# Side-chain changes in a minibinder against a bacterial antibiotic biosynthesis monooxygenase

The target is a bacterial protein annotated as an antibiotic biosynthesis monooxygenase, and the sequence used may represent one domain of it. Its binding site is formed mainly by two helical stretches that mix charged and nonpolar side chains.

Target sequence: MSYGLQVTLEAKDGRQEDLAQFLRDSLTPVLGEPGTTTWYSYRITDSLFGIYDTFPDEAARDAHLSGEVATALQGAAGEFLAGPPTVRKVDIIAAKAAG

Starting minibinder, 89 residues: SVEGLSPEELERLKELQMYEARFAIRLVKAKYKGPGAEEIKSISVSDIRNASFDDLIELLEELIKMVSNDPALQEKLKRVYRLMKETQQ

Predicted structure:
Amino acid sequence: MSYGLQVTLEAKDGRQEDLAQFLRDSLTPVLGEPGTTTWYSYRITDSLFGIYDTFPDEAARDAHLSGEVATALQGAAGEFLAGPPTVRKVDIIAAKAAG
Amino acid sequence: SVEGLSPEELERLKELQMYEARFAIRLVKAKYKGPGAEEIKSISVSDIRNASFDDLIELLEELIKMVSNDPALQEKLKRVYRLMKETQQ
């Protein structure tokens, strides 16, 4: 839980729903990742989306960054992303889990 | 078994299976390098998004045949295909 990722994704004009569906579909492989503690994908504006996820250690975070979601995103990026994702590693200062 | 599910639970199960199927197809598009890779990469993200439950079953069936040179990717497709075939019944 001490390690996080903040990701920002911008969809190409006309491709917003393709990116939204990619993020929706990515839940399945994420549920199979024991090292990914929490995972949220979300829409910020019509074309701007994000992912926020947490990990117990740096190795789990690195495994996710080279995992199936990252691989599939890189393979399809030219079809629905306006530019490269912004990926920020975060050190979590404090957190409240609702359950 | 699907026979014990309410209509709403069955719909949710199909939705989750479609998530898994679409993601597996995207992963194959990204990773598969064997014979037929160019044809597989030509499947657009919009076509994947717009495919019905039955369309995804047919696509999985074709992809399973095409990716036999990569047993790990083939098994990912087979797993979701079997689940969806059970649900279709």

On the target, the site spans E17 to P29 and E68 to F80, together with the loop residue R15. The binder meets it through helices 1 and 3, with a further contact from helix 5. All structures and binding outcomes here are computational predictions, and none has been measured in an assay. Each variant carries mutations in the binder and is compared with the parent sequence, the best design up to that point.

## 1. Y19L and R49Q

The variant combining Y19L in helix 1 with R49Q in helix 3 is predicted to bind much more weakly. In the parent sequence, Y19 rests against target R24 and D25, while R49 lies along target E17, D18 and Q21 and forms a salt bridge with D18. The variant has no reliably modelled pose. Leucine shortens one side chain and glutamine removes the charge of the other, so either could be responsible.

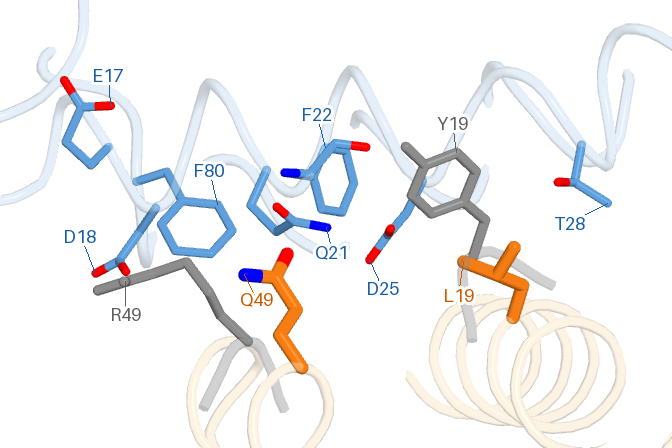
Binder mutations Y19L and R49Q near target D18, Q21 and D25, with old side chains in gray, new ones in orange and target residues in blue. Throughout, dashed lines are the polar contacts of just the one model drawn; the text goes by what most predictions agree on, which may be fewer bonds.

## 2. R49I

With R49I alone, predicted binding is greatly reduced, and the binder cannot be placed with confidence. Isoleucine is short, branched and nonpolar, and cannot replace the salt bridge to target D18. Both variants lacking R49 fare poorly, which suggests that this acidic patch needs a long, positively charged partner.

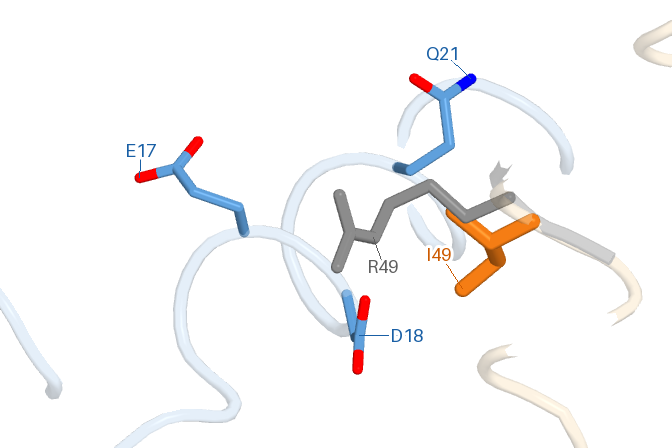
Binder mutation R49I with target E17, D18 and Q21.

## 3. E20Q

E20Q, in helix 1, is predicted to weaken binding sharply. Binder E20 sits against target T28, and the variant yields no dependable pose. Glutamine keeps nearly the same shape while dropping the negative charge, but E20 has no salt bridge to the target, so the contacts do not explain a loss this large.

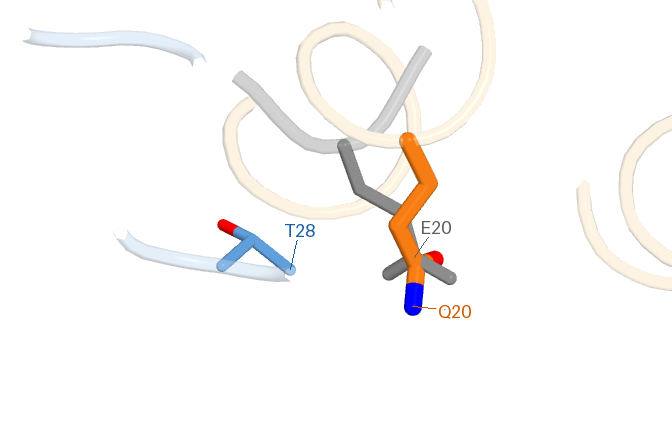
Binder mutation E20Q beside target T28.

## 4. K31Q

The helix 1 variant K31Q is also predicted to bind far more weakly. The contact of binder K31 with target T71 gives way to an uncertain binding arrangement. The length or charge of lysine may matter, although this modest contact does not establish why.

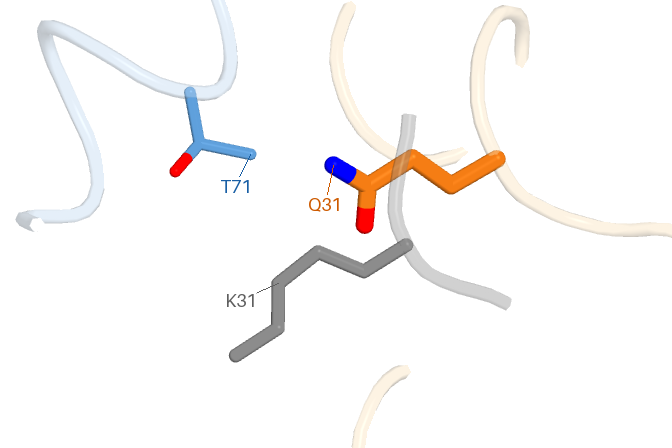
Binder mutation K31Q beside target T71.

## 5. L16E

Predicted binding is essentially unchanged by L16E. Binder L16, in helix 1, only grazes target T28, and glutamate makes no persistent contact. Binder F23 also loses its contact with target F22, at no evident cost. Position 16 appears peripheral enough to accept a charge, but the mutation is not retained.

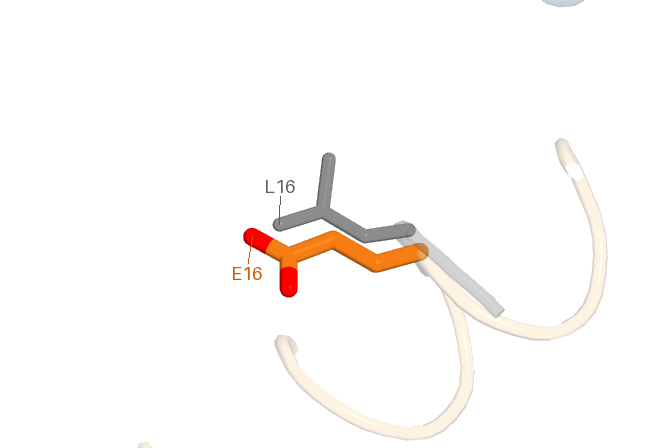
Binder mutation L16E, with no target residue near enough to be drawn.

## 6. Y19R

The Y19R variant is predicted to bind more tightly. Like tyrosine, the arginine in helix 1 lies against target R24 and D25. Its positive charge may suit the acidic D25, though no salt bridge is modelled and it comes close to the like charge of R24. Binder F23 meanwhile loses contact with target F22, D25 and S26, so the contacts offer no clear account of the gain. This variant becomes the parent sequence.

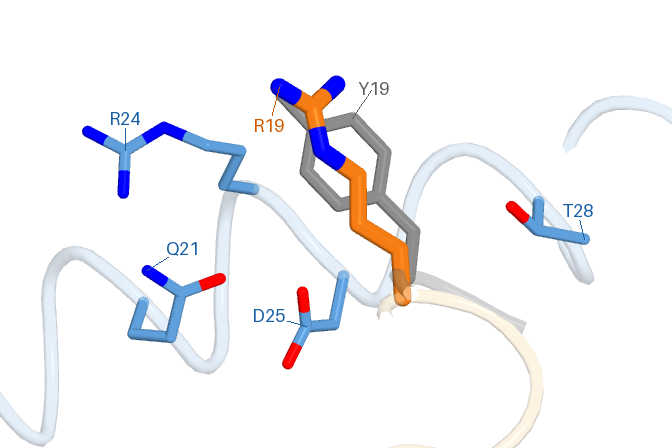
Binder mutation Y19R with target Q21, R24, D25 and T28.

## 7. V45K and A51M

Together, V45K in helix 3 and A51M in a loop reduce predicted binding. Binder V45 nestles against target D18, E79 and F80 and makes a backbone hydrogen bond to E79. Lysine keeps D18 and F80 and reaches target R15, but loses E79. Position 51 has no lasting target contact with either side chain.

Elsewhere, binder F23 regains target F22, but binder R26 loses its salt bridge to target D25, K31 leaves target T71, and S46 loses its hydrogen bond to target R15. The long lysine may disturb how the binder sits, though an effect of A51M cannot be excluded.

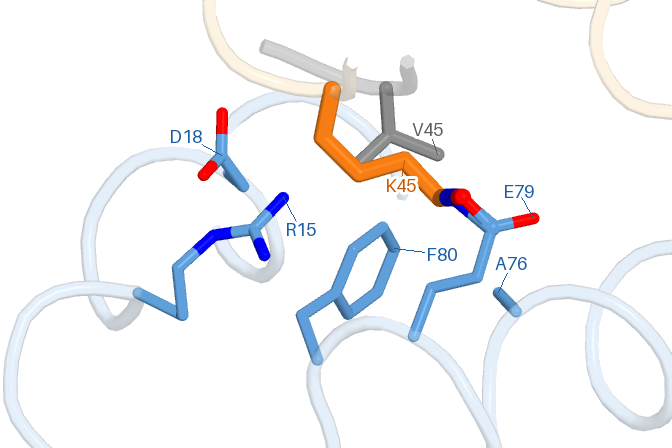
Binder mutation V45K with target R15, D18, E79 and F80.

## 8. R19K and V45L

Pairing R19K with V45L greatly reduces predicted binding, although both mutations are chemically conservative. Binder K19 still touches target D25 but no longer contacts R24. Binder L45 keeps target E79 and F80, including the backbone hydrogen bond, and exchanges D18 for A76.

The two effects cannot be separated. Lysine lacks the broad, flat end of arginine or tyrosine, which may help in lying against target R24. At position 45, both larger replacements occur in variants with weaker predicted binding, consistent with a preference for compact valine.

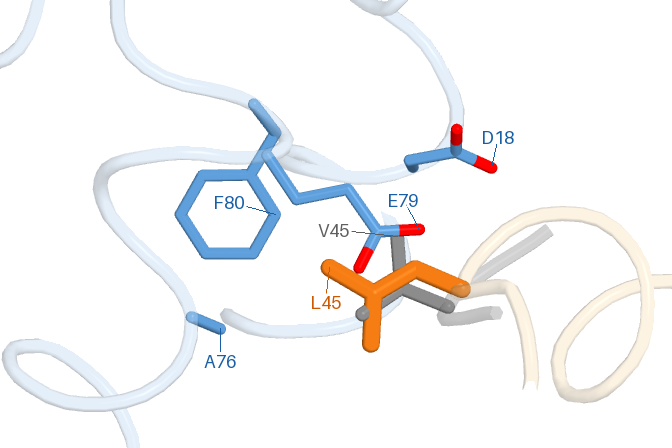
Binder mutation V45L with target D18, A76, E79 and F80.

## 9. R12E

R12E leaves predicted binding about the same. Neither side chain at this helix 1 position engages the target consistently, which probably explains why a charge reversal is tolerated. The parent sequence keeps R12.

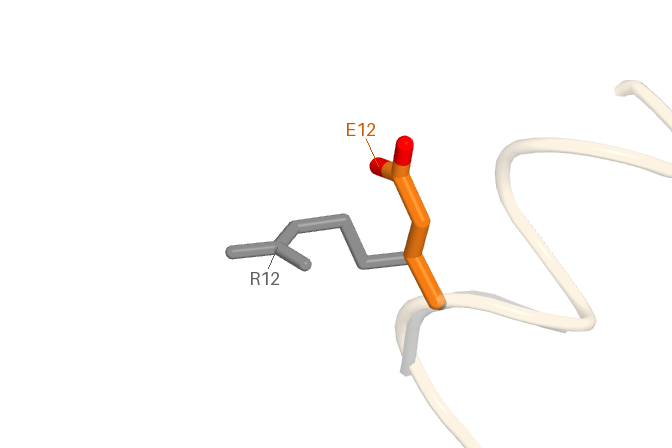
Binder mutation R12E, with no target residue within drawing range.

## 10. E75R

With E75R in helix 5, predicted binding is again largely unchanged. Its neighbor, binder K76, forms a salt bridge with target E68, but position 75 has no stable target contact as glutamate or arginine. Adding positive charge here brings no apparent benefit, and E75 stays.

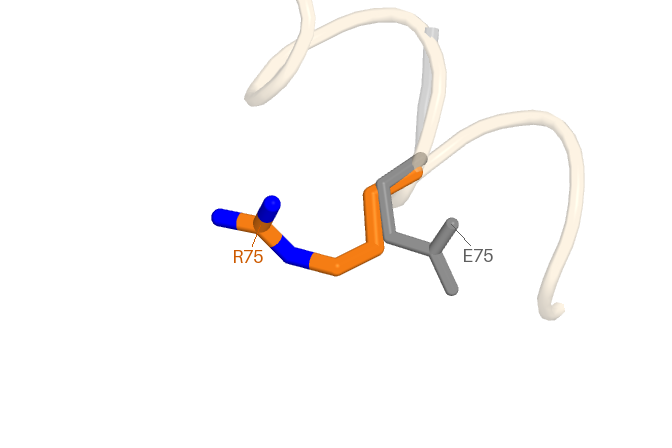
Binder mutation E75R, with no target residue close enough to be shown.

## 11. A30E

The A30E variant is predicted to bind much more weakly. Binder A30 sets its methyl group from helix 1 against target T71, and with glutamate no convincing pose emerges. The larger, charged side chain may be hard to accommodate where the helices meet.

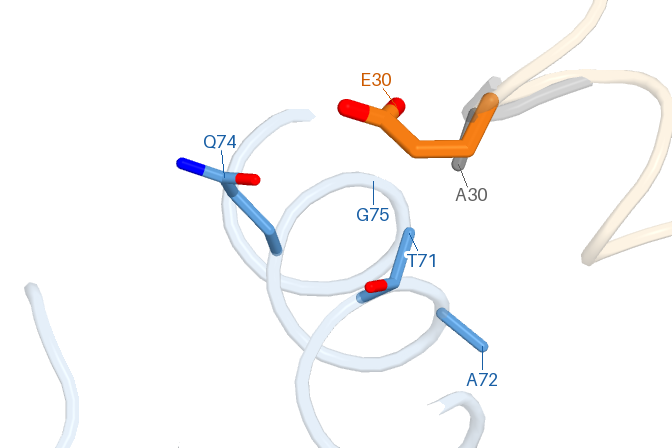
Binder mutation A30E with target T71, A72, Q74 and G75.

## 12. S46N

S46N makes little difference to predicted binding. Binder S46, in helix 3, forms hydrogen bonds with target R15 and D18, whereas asparagine only brushes them. These bonds seem to contribute little on balance, perhaps because water can satisfy the same polar groups. Serine is kept.

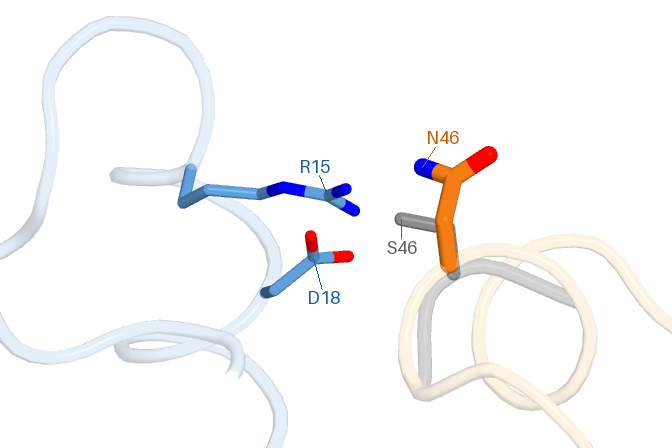
Binder mutation S46N with target R15 and D18.

## 13. A30M

Predicted binding falls steeply with A30M. As with glutamate, the close approach of binder A30 to target T71 is replaced by an unreliable pose. Methionine is uncharged and flexible, so the two results together point to size as the likely constraint.

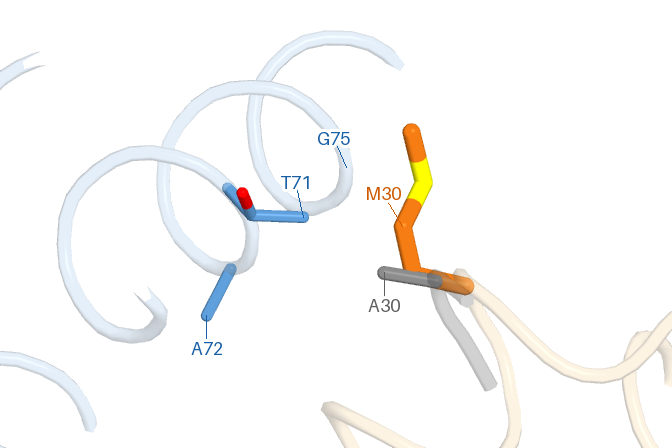
Binder mutation A30M with target T71, A72 and G75.

## 14. R22E

For R22E, predicted binding is strongly reduced and the pose is uncertain. Binder R22 extends from helix 1 along target Q21 and D25, forming a salt bridge with D25. Glutamate would turn that attraction into repulsion. Set beside R12E, this suggests that the cost of a charge reversal depends on having a nearby partner.

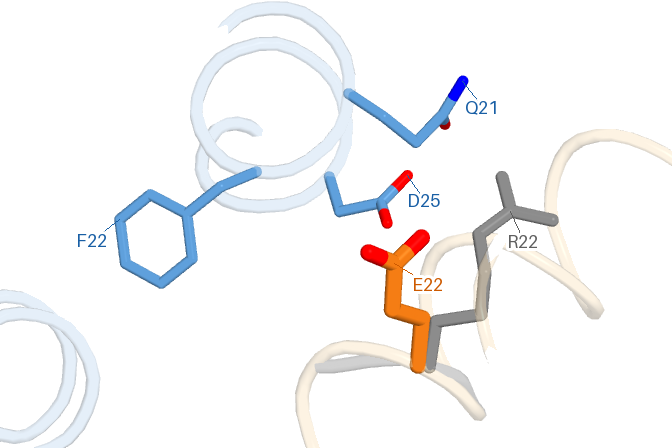
Binder mutation R22E, laid onto the earlier design's pose, with target Q21, F22 and D25.

## 15. F23D

F23D is predicted to bind far more weakly than the parent sequence. The ring of binder F23, in helix 1, lies against target P29, E68, V69 and A72, bridging both helical stretches of the site. No credible pose is found with aspartate. It would probably leave this largely nonpolar patch unfilled and put a negative charge near target E68.

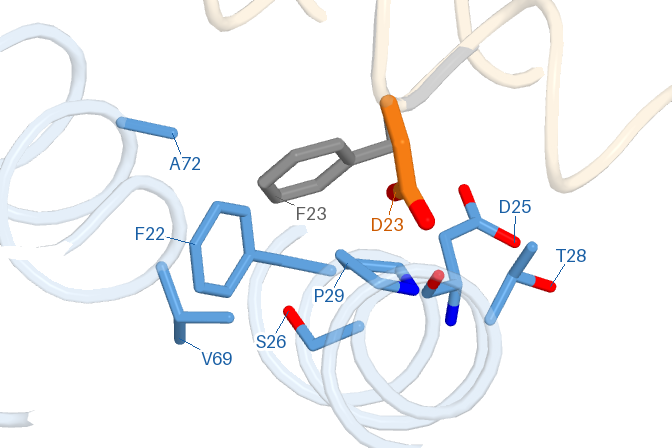
Binder mutation F23D, overlaid on the earlier design's pose, with target residues including F22, P29, V69 and A72.

## 16. R26Y and Q74R

The variant with R26Y in helix 1 and Q74R in helix 5 is predicted to bind much more tightly. Binder R26 contacts target F22 and forms a salt bridge with D25. Tyrosine lies against both and makes a hydrogen bond to D25, while binder F23 recovers its contacts with target D25 and S26.

An aromatic ring with a hydroxyl group plausibly suits this pairing of a nonpolar and an acidic residue. Binder position 74 has no sustained target contact before or after, making R26Y the likelier cause, but neither mutation is tested alone. Both pass into the new parent sequence.

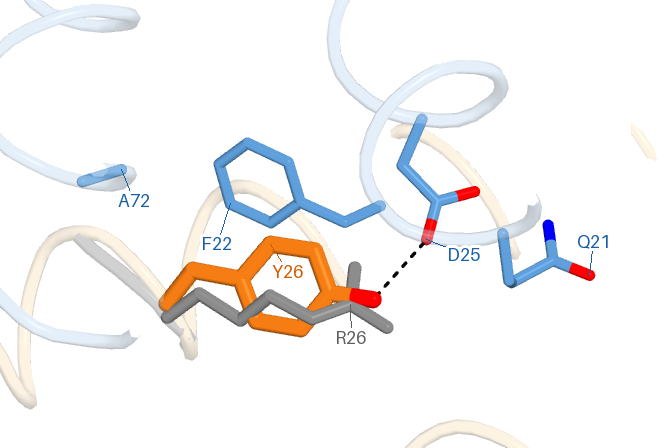
Binder mutation R26Y with target Q21, F22, D25 and A72.

## 17. E20Y and L27I

Combining E20Y and L27I, both in helix 1, greatly reduces predicted binding. Binder Y20 loses the contact that glutamate makes with target T28. Binder I27 keeps leucine's contacts with target E68 and T71 and adds A72. The earlier E20Q result makes position 20 a suspect, but isoleucine's branching near the backbone could also strain the helix. Neither mutation is retained.

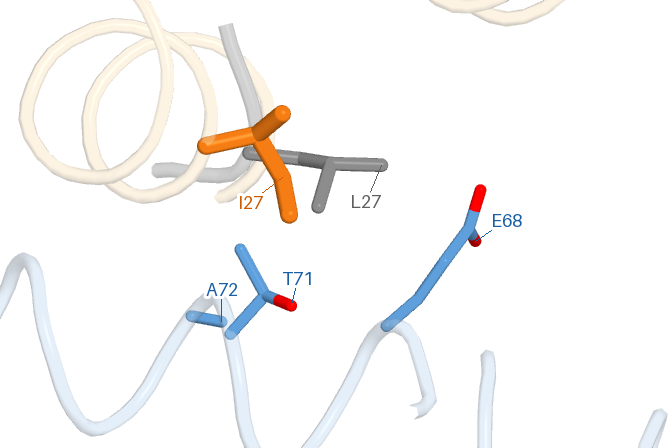
Binder mutation L27I with target E68, T71 and A72.

## The final design

The best design is variant 16, which carries Y19R, R26Y and Q74R. It is predicted to bind much more tightly than the starting design, and its interface is modelled with confidence.

Final sequence: SVEGLSPEELERLKELQMREARFAIYLVKAKYKGPGAEEIKSISVSDIRNASFDDLIELLEELIKMVSNDPALREKLKRVYRLMKETQQ

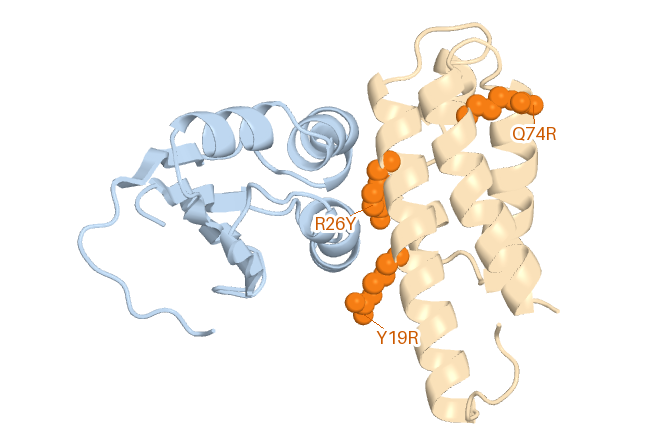
The whole final complex, with the target in pale blue, the binder in pale orange and the side chains that differ from the start as orange spheres.

## What the predictions favor against this target

The predictions favor an aromatic center on binder helix 1. F23 covers the patch around target P29, V69 and A72, and Y26, introduced together with Q74R, lies against target F22 while hydrogen bonding to D25. Around this center, arginine is favored at binder positions 22 and 49, opposite target D25 and D18. Arginine also outperforms tyrosine at position 19, despite the nearby target R24.

Binder position 30 appears to need a very small side chain against target T71. E20 and K31 are best kept, for reasons the contacts leave unclear, and paired mutations give weaker support for keeping L27 and V45. Binder K29 and K76 form salt bridges with target E79 and E68, but neither is tested. Positions 12, 16, 46 and 75 tolerate the substitutions tried without gaining from them.

The changes to avoid, according to these predictions, are an acidic residue at binder position 22 or 23, added bulk at 30, and loss of the arginine at 49.